# Single-residue variants of an antibody Fv against a bacterial cupin

## The starting design

The starting design was an antibody Fv directed against a quercetin dioxygenase-like cupin family protein from bacteria.

Target sequence: MPVVHGSTAPVFDLPNATFTGLASPSRGAKETCVWRTHVKPGAEPDEHSFDREEVVLAISGRAVALLDGVRHEIAAGDAVVIPAGTSFGLGNPYDEPFEAVAVLPVGATARMADGTTLVPAPAR

Starting design: VH: QITLKESGPTLVKPTQTLTLTCTVSGFSLTYYDVNWIRQPPGKALEWLGVIEYDGDTDYNAAFMSRLTITKDNSKNQVVLTMNNMDPVDTATYYCARQPDMLGVRTIDYWGQGTLVTVSS VL: DIQMTQSPSSLSASVGDRVTITCKASQDISDKLAWYQQKPGKAPKLLIYDAEFHFTGVPDRFSGSGYGTDFTFTISSLQPEDIATYFCQQNYGKPYTFGQGTKLEIK

Co-folded model of the target and the binder:
Amino acid sequence: MPVVHGSTAPVFDLPNATFTGLASPSRGAKETCVWRTHVKPGAEPDEHSFDREEVVLAISGRAVALLDGVRHEIAAGDAVVIPAGTSFGLGNPYDEPFEAVAVLPVGATARMADGTTLVPAPAR
Amino acid sequence: QITLKESGPTLVKPTQTLTLTCTVSGFSLTYYDVNWIRQPPGKALEWLGVIEYDGDTDYNAAFMSRLTITKDNSKNQVVLTMNNMDPVDTATYYCARQPDMLGVRTIDYWGQGTLVTVSS
Amino acid sequence: DIQMTQSPSSLSASVGDRVTITCKASQDISDKLAWYQQKPGKAPKLLIYDAEFHFTGVPDRFSGSGYGTDFTFTISSLQPEDIATYFCQQNYGKPYTFGQGTKLEIK
Repeated sequence: MPVVHGSTAPVFDLPNATFTGLASPSRGAKETCVWRTHVKPGAEPDEHSFDREEVVLAISGRAVALLDGVRHEIAAGDAVVIPAGTSFGLGNPYDEPFEAVAVLPVGATARMADGTTLVPAPAR
Repeated sequence: QITLKESGPTLVKPTQTLTLTCTVSGFSLTYYDVNWIRQPPGKALEWLGVIEYDGDTDYNAAFMSRLTITKDNSKNQVVLTMNNMDPVDTATYYCARQPDMLGVRTIDYWGQGTLVTVSS
Repeated sequence: DIQMTQSPSSLSASVGDRVTITCKASQDISDKLAWYQQKPGKAPKLLIYDAEFHFTGVPDRFSGSGYGTDFTFTISSLQPEDIATYFCQQNYGKPYTFGQGTKLEIK
């Protein structure tokens, strides 16, 4: 499992986004998770926080990142550093898809707006 | 806190239509799917169907000819309608929440259930 | 439909024992398997999702493992409050299907 081929990687469909699982414990990673995020045009942010730092690297398109409710416009080439415990949501108010790569330590746990905790599907 | 509660008749005669209401609290029906599942006495749980956050429905083929699930987002209610009830449909009926949280789609919170008996 | 075969159908054990329950799927379901606890007269409660992850508030003595078709649920040290029926459920494909359950009793 030293190479995870993106063309056959698992895909997780959400109402307003698609995750493609790349690096994770089930795919050979011990310390770092990586997945691709495709965010549809018009997608509303879905806020959550992790107990560990997350980094999101924008690959194509534009998006709006909410960090503790504060809006930040991001574009291809930008990186967002989301500190542990920070409420984060990624929205796409534009007409083109947004593509990004998310990076998260193995074992990080999300807290959703309703208080539910979970490990994201692409991080397993 | 997240709750679901089933309400409706506990006794139905054969051939009658069953209508059950699931009232939810602590989450929005515009973001979460709600499933209906039943458990006949002494038997395994059976999935009946789901109404999705956007109103789309999907039904178990074994029941789809007589099953309808609807909802009213503003009233926090999901309604199960099942036509032509038969004594074999005697079961405890549950509604249950299904999130889509960062790719996790496991049914997480269930109502307490309501026993529906179908007999003359 | 994906059939879930659960064993044993019943199990009797002492407080402090390690308890193991298995589910086998009739086809590859990846990690899309959940374990539920159902006490008499009560709704099922989610314990384990996606084969191995604890749901919110679930004690550490409960664990799950498996991938593909063969799945295992373990209680590392049985407690008196663990008397219940335990079910597996797949959410890989609709219709979602359940194991027939394992009734767990304390000796």

All structures and binding effects described here were predicted by computation, not measured in a laboratory. Numbering is sequential along each chain and follows no antibody scheme. Binder residues are labelled heavy or light, and all others belong to the target.

In CDR-H3, heavy L102 sat among target F19, H48, F50, M112, L118 and P120 and made a main-chain hydrogen bond with A121. Heavy M101 lay against M112, T116 and L118, and heavy D100 against L14 and P15, while heavy R97 formed a salt bridge with D114. The light chain followed the target's C-terminal stretch, where light T56 hydrogen-bonded to T117 and light D50 paired with R124.

Each step made one edit to the baseline, the best design up to that point, and was compared with it.

## Step 1: heavy M101Q

With heavy M101Q, the predicted association with the target seemed to improve. Methionine at this CDR-H3 position had touched target M112, T116 and L118, whereas glutamine kept only M112. Heavy Y109 came to rest on T116, while heavy D100 lost L14 and heavy L102 lost H48. These contacts did not readily explain the gain, though a polar amide may have suited the site better than a hydrophobic chain. The edit was carried forward.

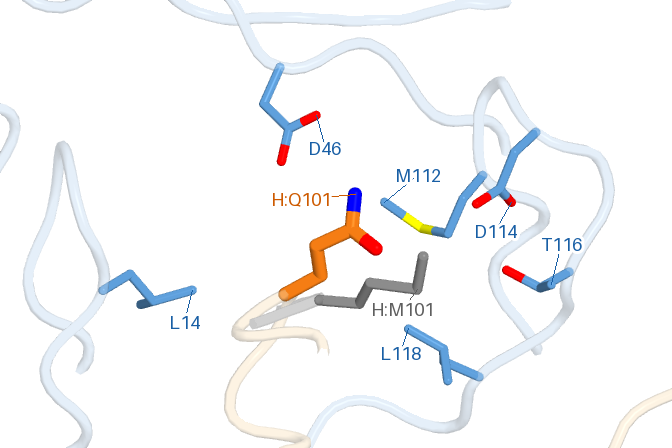
Heavy M101Q is shown with the old side chain in gray, the new one in orange, and target L14, D46, M112, D114, T116 and L118 in blue. Throughout, dashed lines are the polar contacts of just the one model drawn; some don't hold up in repeat predictions, and the text doesn't count them.

## Step 2: light T56S

The computed result for light T56S was a probable loss in affinity. In CDR-L2, serine preserved threonine's hydrogen bonds to the backbone and side chain of target T117, and heavy L102 regained H48. No lost contact accounted for the decline, but threonine's branching methyl group may have helped hold the hydroxyl in place. Threonine was retained.

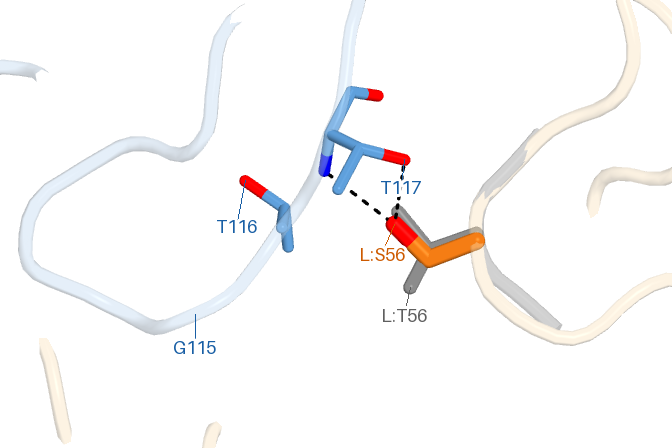
Light T56S is shown beside target G115, T116 and T117.

## Step 3: heavy Y53W

The heavy Y53W variant's predicted affinity was maintained. Tryptophan in CDR-H2 rested on target P15 as tyrosine had, and heavy L102 again picked up H48. Either aromatic face can stack on proline, and the larger ring apparently added little. The baseline was unchanged.

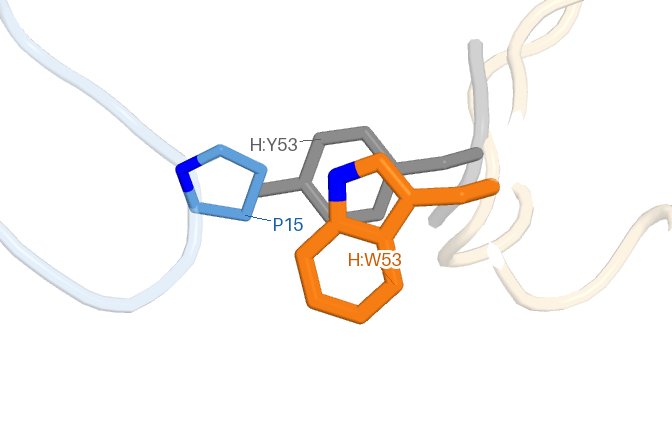
Heavy Y53W is shown with target P15.

## Step 4: heavy L102F

Heavy L102F was modelled as likely to bind more tightly than the baseline. Leucine at this CDR-H3 position had been contacting target F19, M112 and P120. Phenylalanine kept these and the main-chain bond to A121, and also reached W35, H48, F50, A110 and L118. The broader ring probably filled this hydrophobic, aromatic-rich pocket more completely. The edit joined heavy M101Q in the baseline.

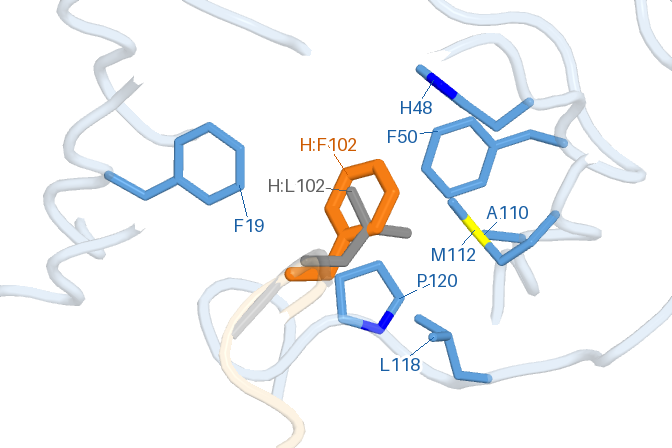
Heavy L102F is shown among target F19, H48, F50, A110, M112, L118 and P120.

## Step 5: heavy D100M

With heavy D100M, the modelled association seemed to hold. Aspartate in CDR-H3 had touched only target P15, and methionine extended to L14 as well. Elsewhere, a hydrogen bond present in the baseline between heavy Y31 and target E44 disappeared, possibly offsetting the added packing. The edit was not adopted.

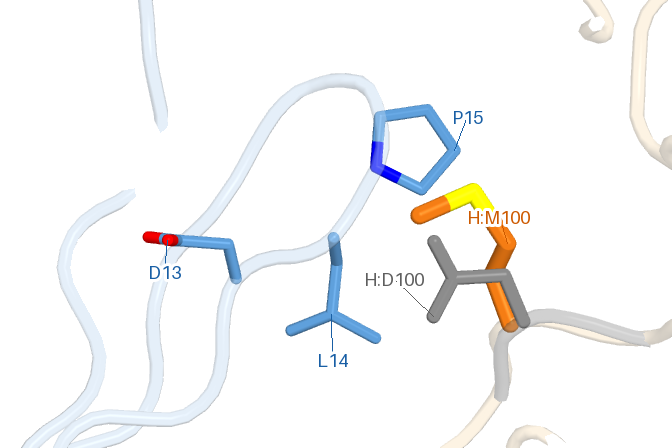
Heavy D100M is shown near target D13, L14 and P15.

## Step 6: heavy Q101L

For heavy Q101L, the prediction pointed to a probable loss in affinity. Leucine kept glutamine's contact with target M112 and added L118. However, heavy V104 lost L118, heavy D100 lost P15, and heavy Y31 no longer bonded to E44. Together with step 1, this suggested that a hydrophobic side chain reaching toward L118 suited this CDR-H3 position less well than glutamine, which stayed.

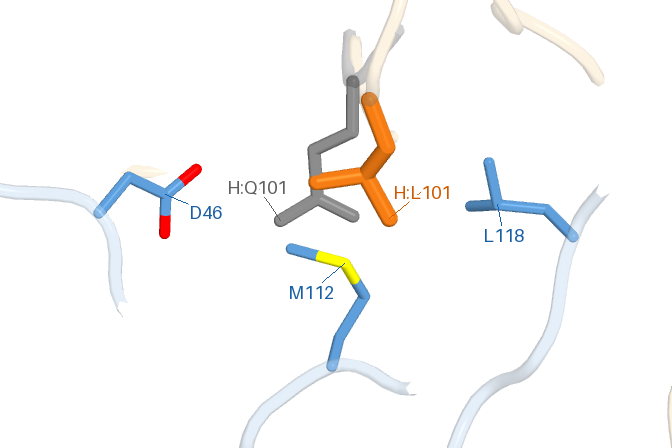
Heavy Q101L is shown with target D46, M112 and L118.

## Step 7: light D50L

The light D50L variant's predicted affinity decreased sharply. Aspartate in CDR-L2 had both lain against target R124 and formed a salt bridge with it, whereas leucine offered only packing. Heavy Q101 gained L118 and heavy D100 lost P15, but the likelier cause was the removal of a negative charge beside the arginine. The edit was discarded.

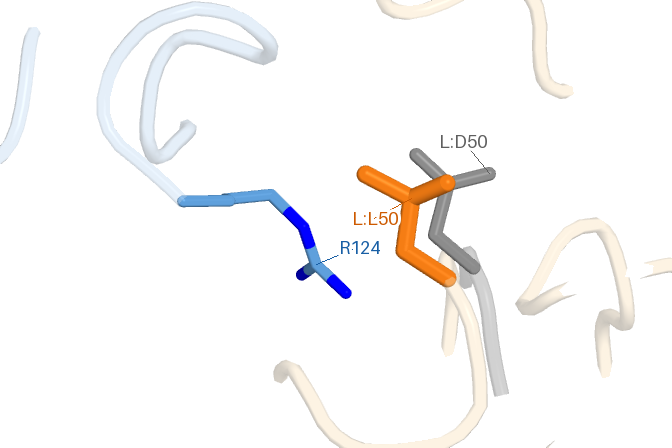
Light D50L is shown beside target R124.

## Step 8: light Y96F

Light Y96F was expected to bind about as tightly as the baseline. Neither tyrosine nor phenylalanine at this CDR-L3 position made a persistent contact with the target, so the hydroxyl appeared to matter little for binding. Tyrosine was kept.

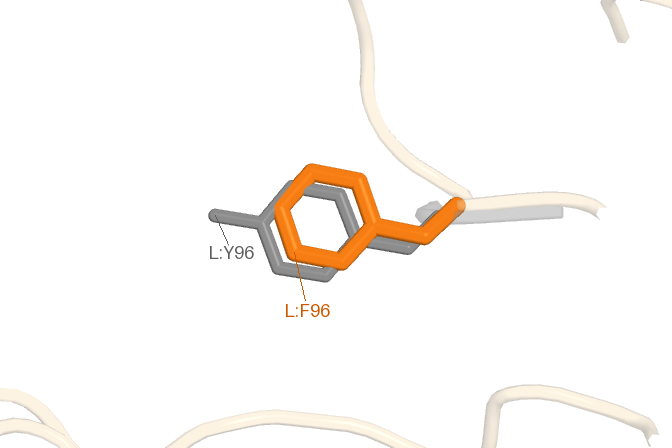
Light Y96F is shown with no target residue close enough to be drawn.

## Step 9: light D50I

With light D50I, the predicted association seemed to deteriorate greatly. Isoleucine still touched target R124 but could not form the salt bridge, and the bond from heavy Y31 to E44 was also lost. The agreement with leucine supported the inference that this CDR-L2 site depended on charge pairing, which hydrophobic contact could not replace. Aspartate remained.

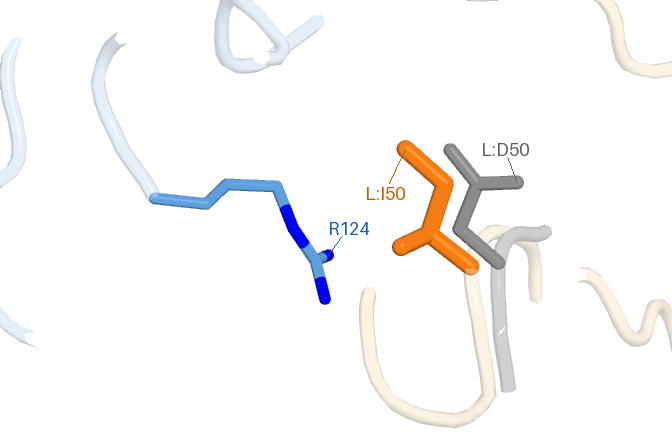
Light D50I is shown next to target R124.

## Step 10: heavy D100S

Heavy D100S probably made no real difference to computed affinity. Aspartate had rested on target P15, while the smaller serine only grazed L14 and P15. Hydrogen bonds from heavy Y31 to E44 and from heavy Y32 to D114 both vanished, so neither they nor the negative charge seemed essential. The baseline stood.

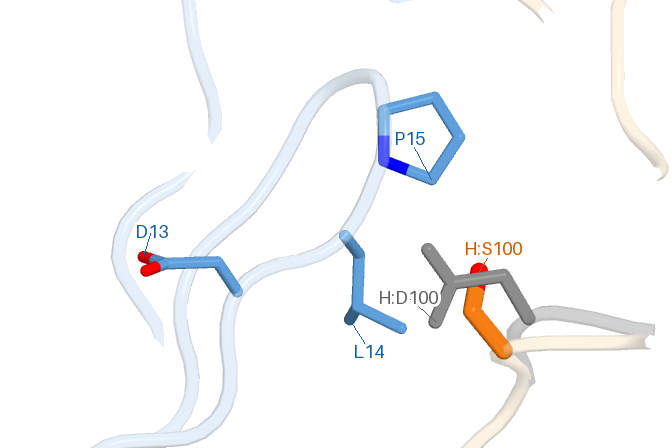
Heavy D100S is shown with target D13, L14 and P15.

## Step 11: heavy R97S

The heavy R97S variant's modelled affinity decreased. Arginine at the base of CDR-H3 had paired with target D114, but serine made no lasting target contact, and heavy D108 now lay close to the similarly charged D114. Heavy Q101 gained L118, while heavy Y31, heavy D100 and heavy V104 lost E44, P15 and L118, respectively. Exchanging attraction for repulsion around D114 plausibly explained the decline, and the edit was dropped.

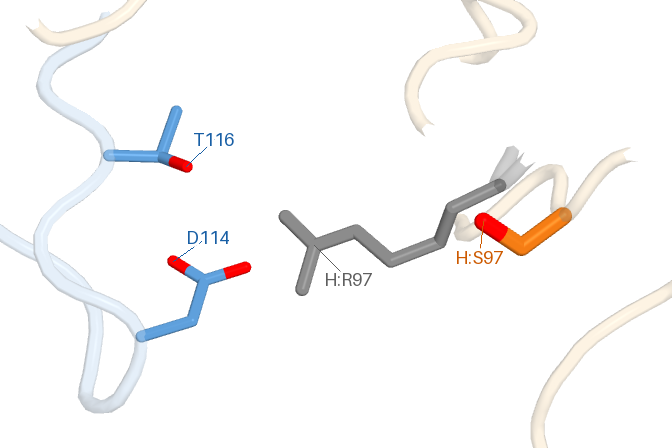
Heavy R97S is shown near target D114 and T116.

## Step 12: light T56Y

Light T56Y was predicted to be a much looser binder than the baseline. Tyrosine gave up threonine's hydrogen bonds to target T117 and merely brushed R111, G115 and T117. A salt bridge between light D31 and R124 was lost too. The long aromatic side chain probably could not place its hydroxyl against the target strand as a short one did. Threonine again stayed in CDR-L2.

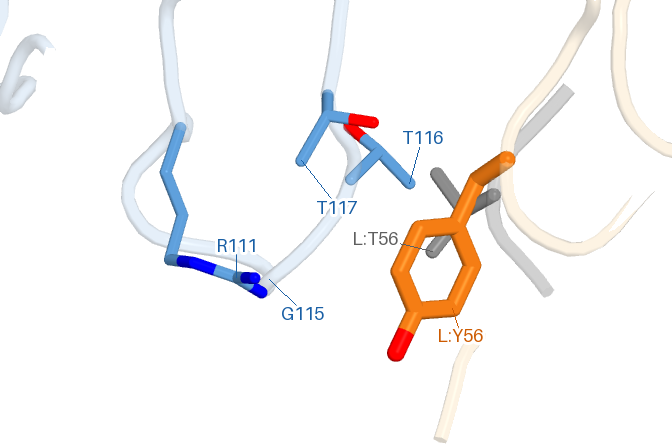
Light T56Y is shown with target R111, G115, T116 and T117.

## Step 13: heavy D100Y

With heavy D100Y, the computed association seemed to improve. Tyrosine covered target L14 in addition to P15, and neighboring heavy Q101 gained a hydrogen bond to D46, although heavy Y32 lost its bond to D114. Methionine had also reached L14 and P15 without benefit, so touching them was not sufficient. The flat ring may have fitted them better or helped orient CDR-H3 for the new bond. The edit was carried forward.

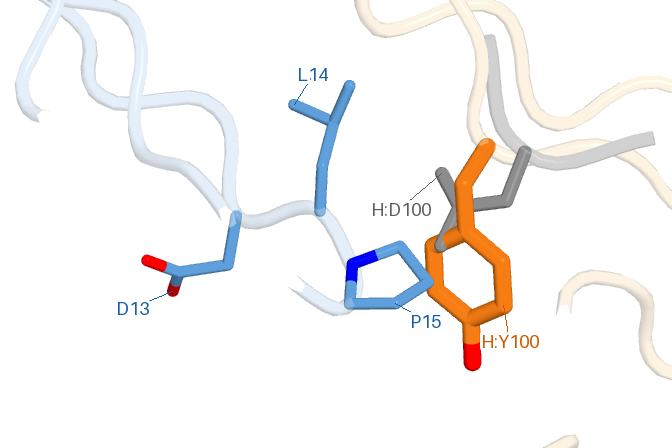
Heavy D100Y is shown beside target D13, L14 and P15.

## Step 14: heavy R97K

The prediction for heavy R97K was a probable loss in affinity. Lysine preserved the positive charge but not the salt bridge to target D114, and heavy Q101 lost its bond to D46. As serine had also lost this bridge, arginine's longer reach and forked guanidinium group seemed to matter beyond charge alone. Arginine was retained.

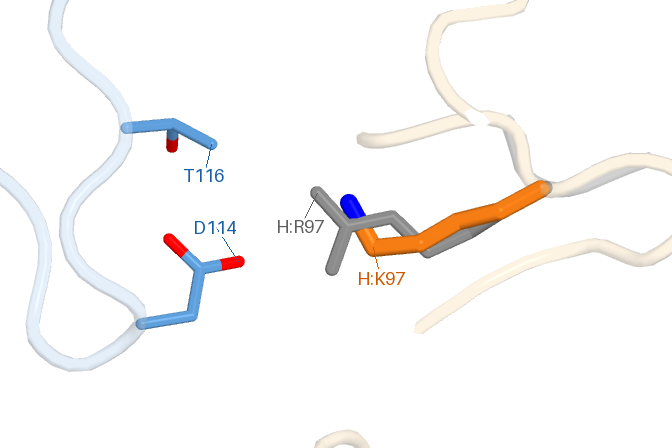
Heavy R97K is shown with target D114 and T116.

## The final design

The best design combined heavy M101Q, heavy L102F and heavy D100Y with an unchanged light chain. It was predicted to bind far better than the starting design, and its interface was modelled with confidence.

Final design: VH: QITLKESGPTLVKPTQTLTLTCTVSGFSLTYYDVNWIRQPPGKALEWLGVIEYDGDTDYNAAFMSRLTITKDNSKNQVVLTMNNMDPVDTATYYCARQPYQFGVRTIDYWGQGTLVTVSS VL: DIQMTQSPSSLSASVGDRVTITCKASQDISDKLAWYQQKPGKAPKLLIYDAEFHFTGVPDRFSGSGYGTDFTFTISSLQPEDIATYFCQQNYGKPYTFGQGTKLEIK

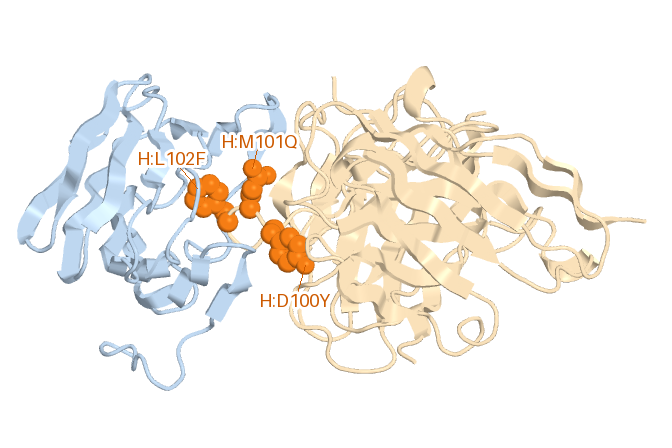
The whole final complex is shown with the target in pale blue, the binder in pale orange, and the side chains that differ from the start as orange spheres.

## What the predictions favored

In CDR-H3, the predictions favored a polar residue between two aromatic ones. Heavy F102 filled the pocket lined by target F19, W35, H48 and F50 better than leucine, and heavy Y100 covered L14 and P15, where methionine and serine offered no advantage over aspartate. Between them, heavy Q101 was preferred to methionine or leucine and could hydrogen-bond to D46.

Around this core, the predictions favored closely matched polar partners: arginine at heavy 97 for target D114, aspartate at light 50 for R124, and threonine at light 56 for T117. The changes most worth avoiding were a hydrophobic residue at light 50 and a bulky ring at light 56. Even the conservative heavy R97K and light T56S lowered predicted affinity, as did shortening heavy 97 to serine, whereas the aromatic exchanges at heavy 53 and light 96 were tolerated without gain.